# An antibody Fv against a Pseudomonas bacteriocin

An exposed phenylalanine marked the site on this lipid II-degrading bacteriocin from Pseudomonas, lying where a helix met a glycine-rich loop.

Target sequence: MTDTHNLNYETLTTELSGGTFSPIKAFAHYLWGNGERLRVNINNIGLNVSANELPLLASSIASTREAGTYYLSDPKIPYATINDSNVTGAYLGRITLKMEGNFTRDNAGSWVFDGVIKAYTDTYDFDASNRSTALELLTTAGRVFSGTHYEIDIFGEHKIRQSGTGFHPSP

Starting Fv: VH: QVQLQESGPGLVKPSQTLSLTCSFSGFSISTSLDLVGWIRQPSGKGLEWLAHIFFLDIKIYNPSLKSRLTISKDTSKNQVSLKITSVTAADTAVYFCARGNIFQDDKEDWGQGTLVTVSS VL: DIQMTQSTSSLSASVGDRVTITCRASQDIGNVLSWYQQKPGKAVKLLIYYADKLASGVPSRFSGSGSGTDYTLTISSLQQEDFATYFCLQTFSYPWTFGQGTKLEIK

Predicted starting complex, target first:
Amino acid sequence: MTDTHNLNYETLTTELSGGTFSPIKAFAHYLWGNGERLRVNINNIGLNVSANELPLLASSIASTREAGTYYLSDPKIPYATINDSNVTGAYLGRITLKMEGNFTRDNAGSWVFDGVIKAYTDTYDFDASNRSTALELLTTAGRVFSGTHYEIDIFGEHKIRQSGTGFHPSP
Amino acid sequence: QVQLQESGPGLVKPSQTLSLTCSFSGFSISTSLDLVGWIRQPSGKGLEWLAHIFFLDIKIYNPSLKSRLTISKDTSKNQVSLKITSVTAADTAVYFCARGNIFQDDKEDWGQGTLVTVSS
Amino acid sequence: DIQMTQSTSSLSASVGDRVTITCRASQDIGNVLSWYQQKPGKAVKLLIYYADKLASGVPSRFSGSGSGTDYTLTISSLQQEDFATYFCLQTFSYPWTFGQGTKLEIK
């Protein structure tokens, strides 16, 4: 037996778990969370980044002709989370990624990239320009909500390993 | 104790509107952060999520059925309703309502279901 | 839409057996997967949420595991009352989608 309208919001959420409840938890936190920081594991947001969405990797595939191992480091990769998930896009929107790892090309023209992706802290704001489907429906209906912006720490590492041949970044 | 009870017409003719009601006891939907959803199961088949509604009247519909579905709350009656327009035999199913708390993920309550048959 | 596949539609086992039921997603669902038990004439019951967390009041013989696209429900020592149909559900993305179900029959 649970009557949830009496629950103390502040004791129930410091971390988002991903999935369809996260946009609504993020919105409720905007209303009642007093600007406190939330966190989400980068591996729970459905990140599915392809080589052509990683500019430095894509350019390395296209232009690195000599066999060898090359360290790649890209500290600023704009990324729209809606590319992978409408749900994640609803509370993270556009984020900034960073990537580092080793690009190896062999004498036969095959390549491997072995690296990690991390994300910078994101700011949650309730904004009509947000591309989230659920939250856009709320703002399109003309409803105005008074709340407090806050940061979401996207913690952890997302390991990627990609490979291919030739000079095209996609499989 | 939280209890959910579906109520529906039993038999509906094709092209008509099917109306379903979920009544709650043991909690109030007027101040709840719960979500309430509708799921259906055709005979001998799997479950299909239809829609849900939660605080601030936020509504989400299954896109394949969205043009025919309307979910709503009636807080004065402590009820959630679902309407399905233009029904066909494909809408024959047992219809369940279910309640979950987005902040207490370990608990869900389902009704026992109500059979709706679409037949001439 | 994310498709959830339970490749086994029916499974027979004896009381005391260890039983596994599998569910595969058509894409990575970030461990946002639930398992449900359905018995004829009874309300559907949540067993497992977020892939491996046991729901309130569920016996400890039930456990979940998996990640990415592949998930498993395990019953460590099957009981007579465990005869039921078992469904997985992903709630990572809309629309929410269920597996087709696996009917567990006790020999």

Every structure and binding verdict here came from computation, not from experiment. Heavy- and light-chain residues carry the prefixes H: and L:, numbered sequentially along each chain, while target residues, such as that phenylalanine, F21, have no prefix. Each step mutated the current lead, initially the starting Fv.

## The helical face and its flanking loops

Step 1 changed T to Y at position H:31, which had no stable contact, and Y to H at L:94, which rested on T20. Relative to the lead, the pair made the predicted interaction much weaker. No reliable pose emerged. Histidine may have covered T20 less well, but neither mutation was isolated.

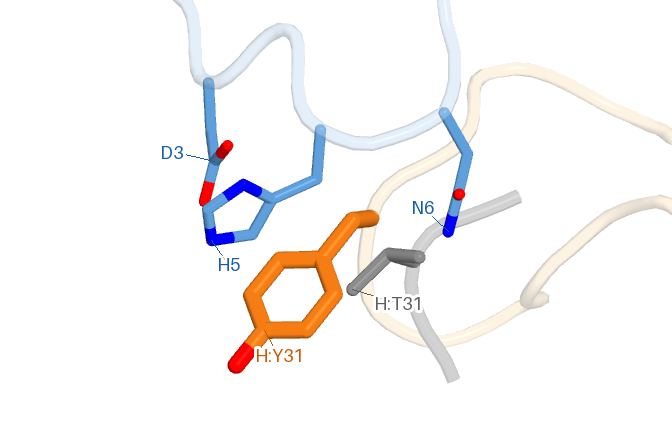
T to Y at H:31 near D3, H5 and N6, with the old side chain gray, the new one orange and target residues blue. These views use one predicted model apiece and draw its polar contacts as dashes; the text goes by what most predictions agree on, which may be fewer bonds.

Step 2 changed L to D at H:56 and V to S at L:32. The leucine lay against F27 and F145, its backbone hydrogen-bonded to R143, and the valine met G19. The variant was predicted to bind far less tightly, and its placement was uncertain. Both mutations made nonpolar contacts polar, a plausible cost.

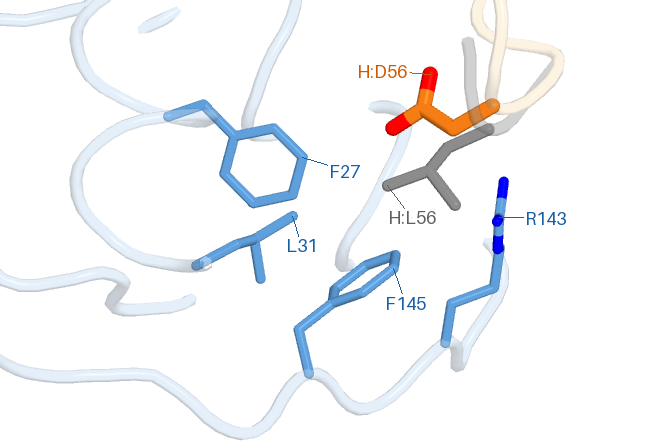
L to D at H:56, overlaid on the earlier pose, with F27, R143 and F145.

Step 3 changed Q to E at H:104, which had no lasting contact, and G to N at L:30, which grazed N43 and N44. In the model, this left the binder worse at binding. With no dependable pose, the cause remained unclear.

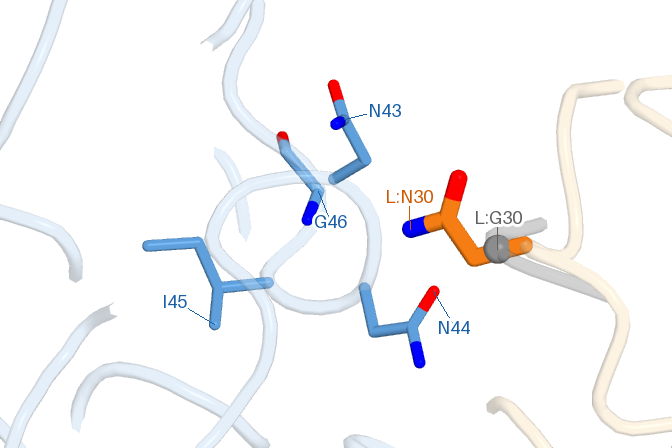
G to N at L:30 beside N43 and N44.

Step 4 changed I to V at H:58, which sat against F27 and L138, and I to L at H:60, which made no steady contact. Predicted affinity fell, and the pose became uncertain. The shorter valine perhaps filled that hydrophobic patch less well.

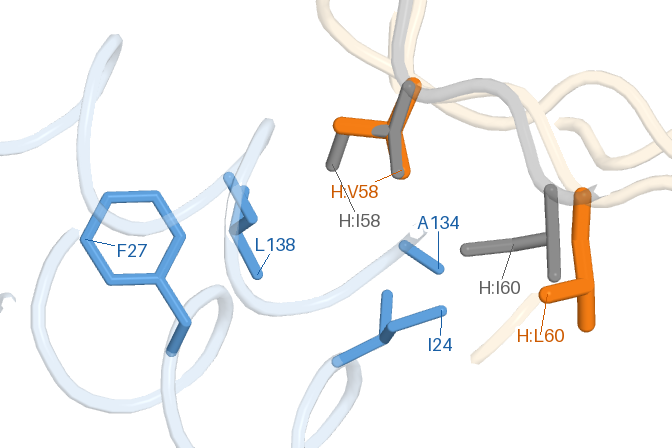
I to V at H:58 and I to L at H:60, with F27 and L138.

Step 5 changed T to L at H:31, still without a stable partner, and I to E at H:102, which covered F21 and I24 and hydrogen-bonded to K25 through its backbone. The result was a far looser binder in the prediction, with no credible pose. Burying a carboxylate against nonpolar side chains was the likeliest problem.

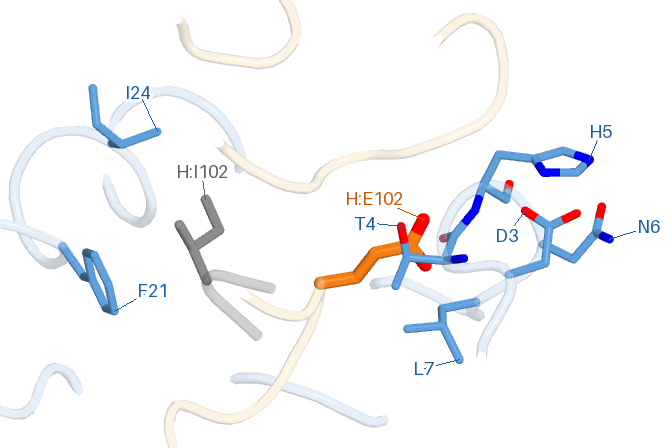
I to E at H:102, overlaid on the earlier pose, with F21 and I24.

Step 6 changed D to Y at H:34 and R to Y at H:99, neither in steady contact. The predicted interaction was about as strong as before, so the lead stayed. Neither tyrosine engaged the target, but the pose shifted. Among apparently offsetting changes, H:F54 reached F21 and L:Y50 bonded to K25, while H:F55 left F27.

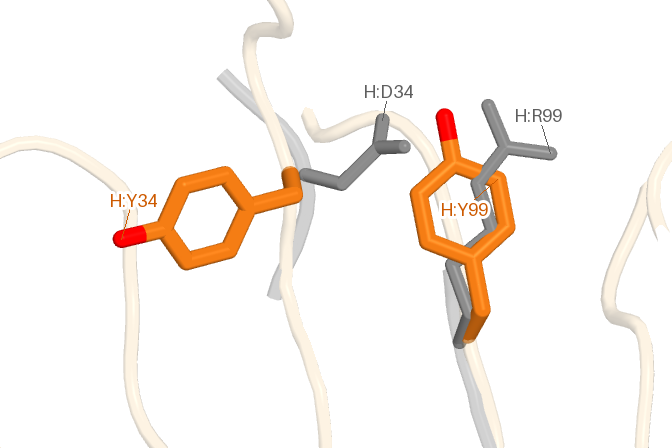
D to Y at H:34 and R to Y at H:99, with the old binder overlaid on the new pose and no target residue close enough to draw.

## Around T20 and the neighboring helix

Step 7 changed S to N at H:30, which had no regular partner, and T to N at L:91, whose backbone hydrogen-bonded to T20. The variant was predicted to bind more tightly and became the current lead. L:N91 kept the T20 bonding, and H:N30 brushed L7. H:H52 and H:F54 closed onto F21, possibly outweighing the lost salt bridge between H:D105 and K25.

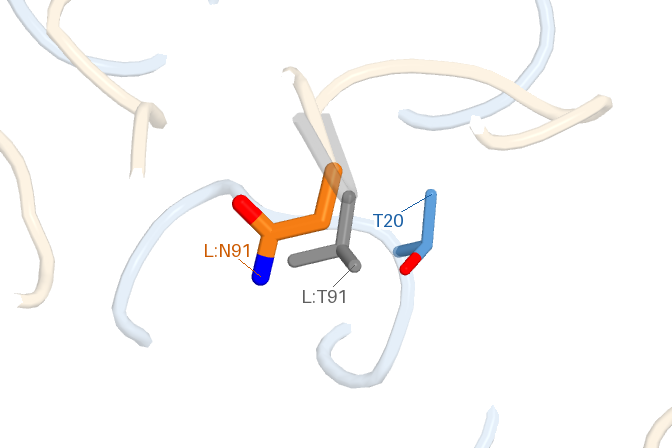
T to N at L:91 beside T20.

Step 8 changed S to P at H:32, which skimmed N8, and V to Y at L:32, which met G19. The modelled binder appeared much worse at binding and had no trustworthy pose. Proline restricts a backbone and tyrosine needs room, but this pair could not separate those effects.

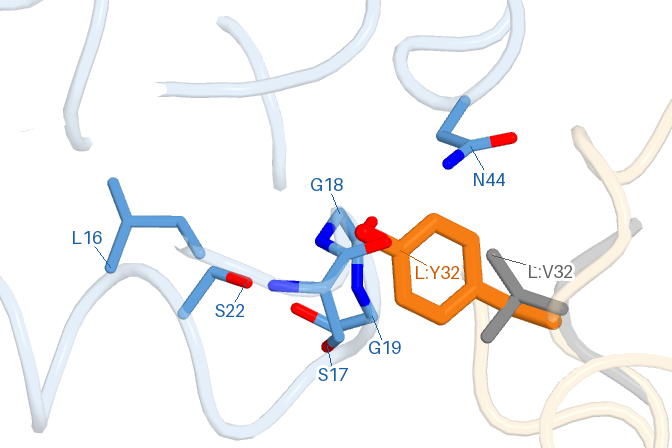
V to Y at L:32, overlaid on the earlier pose, with S17, G18 and G19.

Step 9 changed F to S at H:55, which spanned I24, F27, A28 and W32, and N to D at H:101, which just reached F21. Predicted affinity dropped sharply, with no reliable pose. Serine probably could not replace a ring filling so broad a hydrophobic surface, though the added charge near F21 may also have hurt.

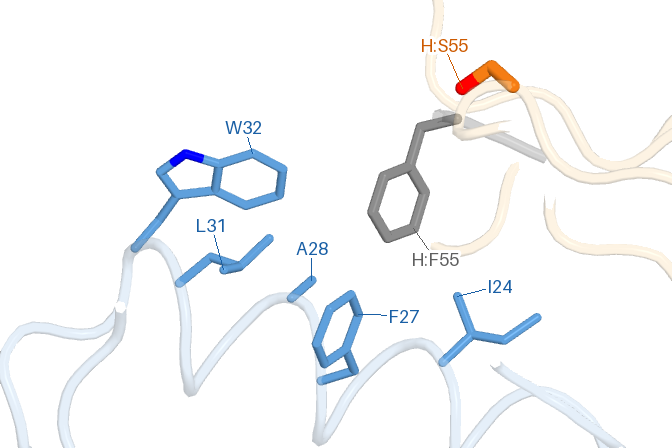
F to S at H:55 among I24, F27, A28 and W32.

Step 10 changed I to V at H:60, which lacked steady contact, and S to D at L:93, which grazed T20 and V87. This gave a tighter predicted binder, and both mutations were carried forward. L:D93 settled against V87, and H:V60 brushed L137. The H:D105 salt bridge returned and the L:G30 backbone bonded to N44, suggesting that the benefit was partly indirect.

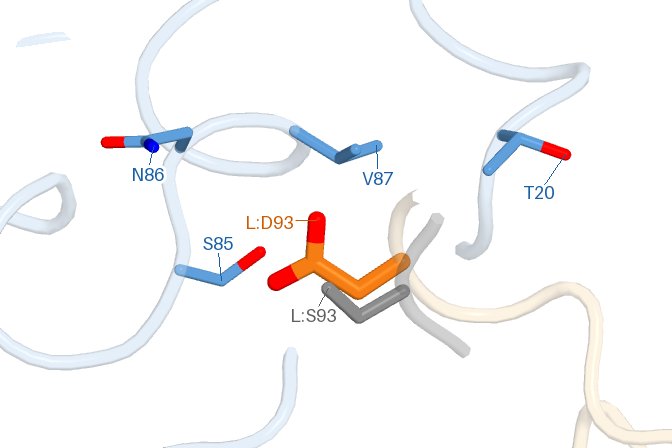
S to D at L:93 near T20, S85 and V87.

## CDR-H1 and the light-chain contacts

Step 11 changed L to D at H:33, which had no stable contact in this lead, and V to Y at L:32, which lay across G18 and G19. The predicted interaction became much weaker, and the pose was uncertain. The tyrosine, shared with step 8, was the natural suspect.

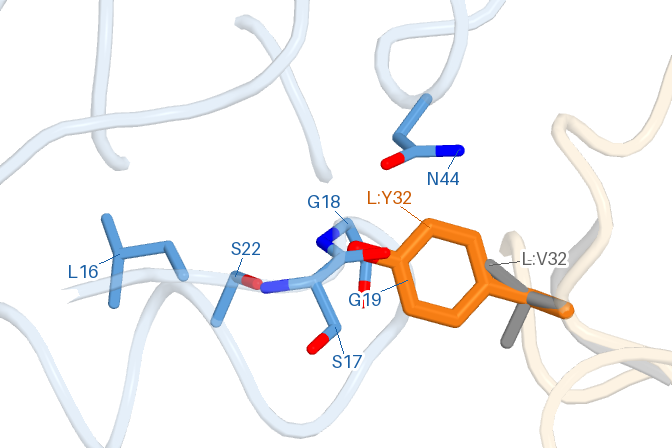
V to Y at L:32, overlaid on the earlier pose, facing G18 and G19.

Step 12 combined S to P at H:32 with L to D at H:33, where neither old residue held the target steadily. The variant was predicted to bind about as tightly as the lead, which was retained. The proline rested on L7 and the aspartate grazed it. Their tolerance here pointed further toward L:Y32 as the trouble in steps 8 and 11.

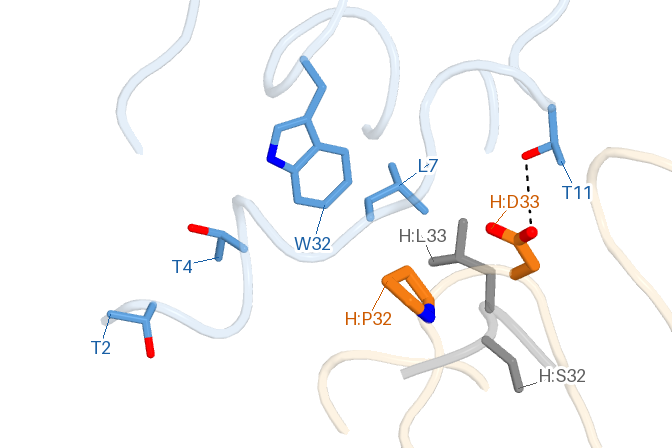
S to P at H:32 and L to D at H:33, with T4, L7 and W32.

Step 13 paired V to Y at L:32, over G18 and G19, with F to L at L:92, which contacted I45, G46 and S85. In the model, the binder bound less well. The tyrosine did fit this time, hydrogen-bonding to the S17 and G18 backbone. However, L:L92 traded the ring's packing for a backbone bond to T20, and the K25 salt bridge and N44 bond disappeared. Accommodating tyrosine may have cost contacts elsewhere.

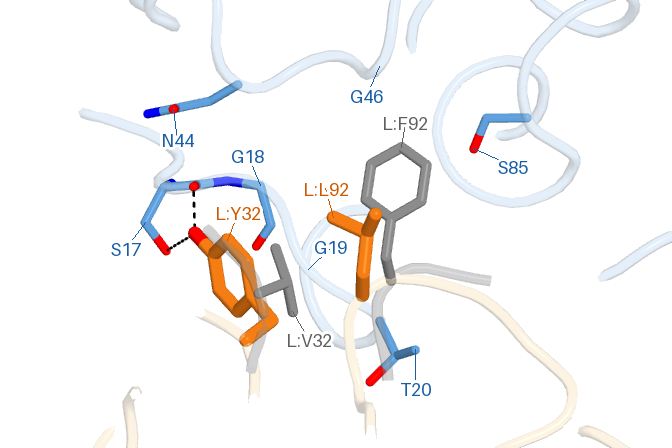
V to Y at L:32 and F to L at L:92, with G18, G19, T20, G46 and S85.

Step 14 changed S to F at H:32, which had no steady partner, and Y to T at L:94, which covered T20 and V87. Predicted affinity fell steeply. The pose shifted, H:F32 only skimmed M1, and L:T94 barely reached T20 and F21. Together with step 1, this suggested that L:94 needed tyrosine's reach, although neither step tested it alone.

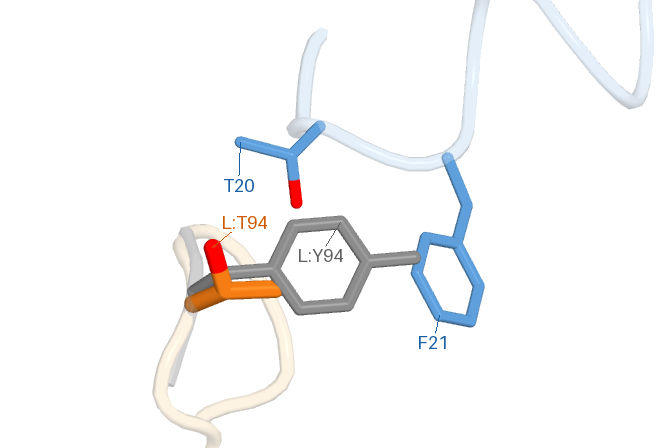
Y to T at L:94 near T20 and F21, with the old binder overlaid on the new pose.

Step 15 changed N to L at L:31, which brushed N44, and reverted N to T at L:91, whose backbone held T20. The result was a looser predicted binder. Both positions kept their contacts, which left the decline unexplained.

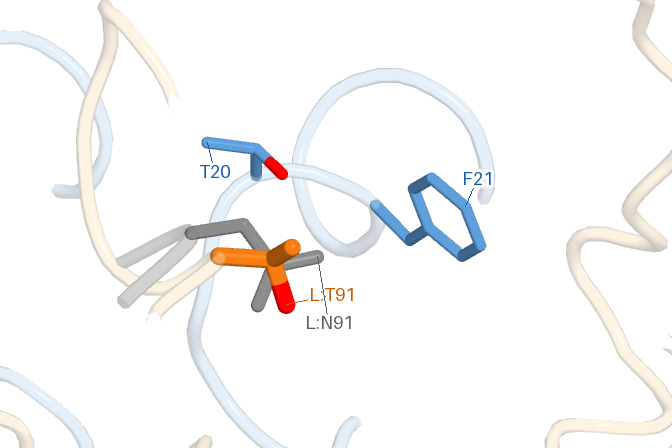
N to T at L:91 beside T20 and F21.

## The heavy-chain loops and the edge of the site

Step 16 changed S to F at H:32, still without steady contact, and L to D at H:56, which lay on F27 and bonded to R143 through its backbone. The predicted interaction was much weaker. In a shifted pose, H:F32 met T4 and W32, H:D56 merely grazed L137 and L138, and H:F55 lost I24 and W32. As in step 2, aspartate seemed ill-suited to F27, though the new phenylalanine might also have displaced the loop.

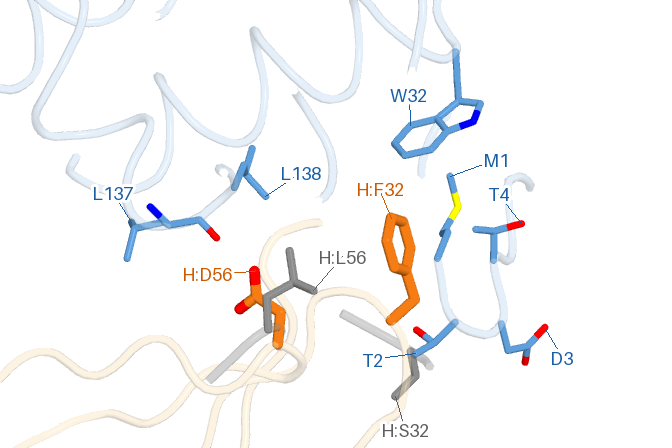
S to F at H:32 and L to D at H:56, with the old binder overlaid on the new pose, near T4, W32, L137 and L138.

Step 17 changed F to T at H:103, which touched L12, T13 and K25, and Y to L at L:50, which rested on S17. The variant was predicted to bind more tightly and became the lead. H:T103 kept only K25, and L:L50 stayed on S17. H:D105 exchanged its salt bridge for a hydrogen bond to S17, while L:F92 gained G19 and a backbone bond to T20. Smaller side chains perhaps let the glycine-rich loop seat better.

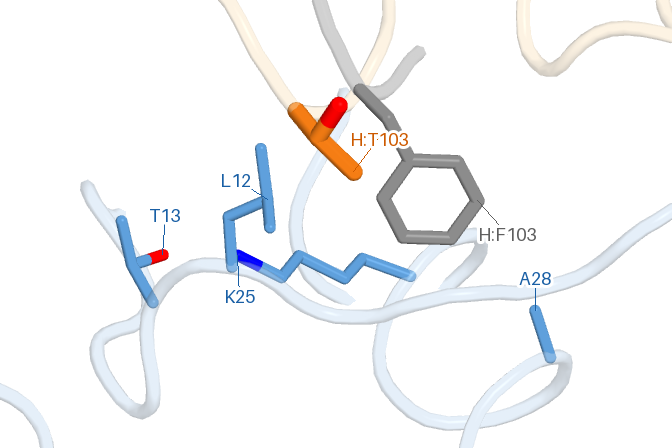
F to T at H:103, with L12, T13 and K25.

## What the site favored

The best design came from step 17 and carried H:N30, H:V60, H:T103, L:L50, L:N91 and L:D93. Its predicted binding was far better than that of the starting Fv, and its interface was modelled with confidence.

Final Fv: VH: QVQLQESGPGLVKPSQTLSLTCSFSGFSINTSLDLVGWIRQPSGKGLEWLAHIFFLDIKVYNPSLKSRLTISKDTSKNQVSLKITSVTAADTAVYFCARGNITQDDKEDWGQGTLVTVSS VL: DIQMTQSTSSLSASVGDRVTITCRASQDIGNVLSWYQQKPGKAVKLLIYLADKLASGVPSRFSGSGSGTDYTLTISSLQQEDFATYFCLQNFDYPWTFGQGTKLEIK

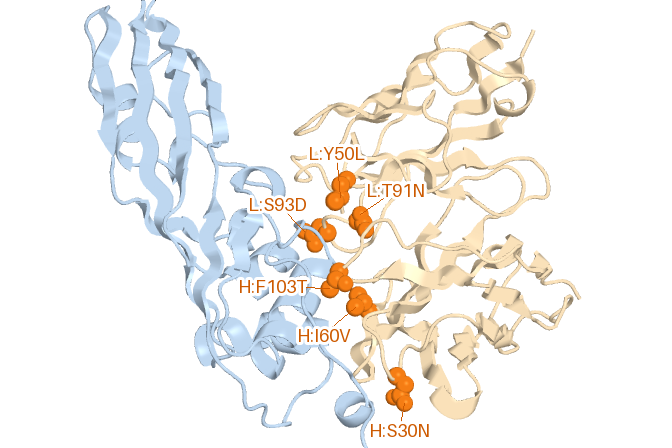
The final complex, with the target pale blue, the binder pale orange and side chains that differ from the start as orange spheres.

Because mutations came in pairs, individual preferences remained inferences. The predictions favored hydrophobic cover for the helix running from F21 to W32, supplied by H:L35, H:F54, H:F55, H:L56 and H:I102, with H:I58 on nearby L138. At T20, they favored backbone hydrogen bonds from L:N91 and L:F92, a hydrogen bond from L:W96 and the ring of L:Y94. A compact valine at L:32 suited G18 and G19.

Polar groups fitted the rim, where L:D93 bonded to S85, H:D105 to S17 and framework H:K73 to D3. The K25 salt bridge and the rings at H:103 and L:50 appeared dispensable. The predictions argued against acids at H:56 or H:102, tyrosine at L:32, and smaller replacements for the aromatics at H:55, L:92 and L:94.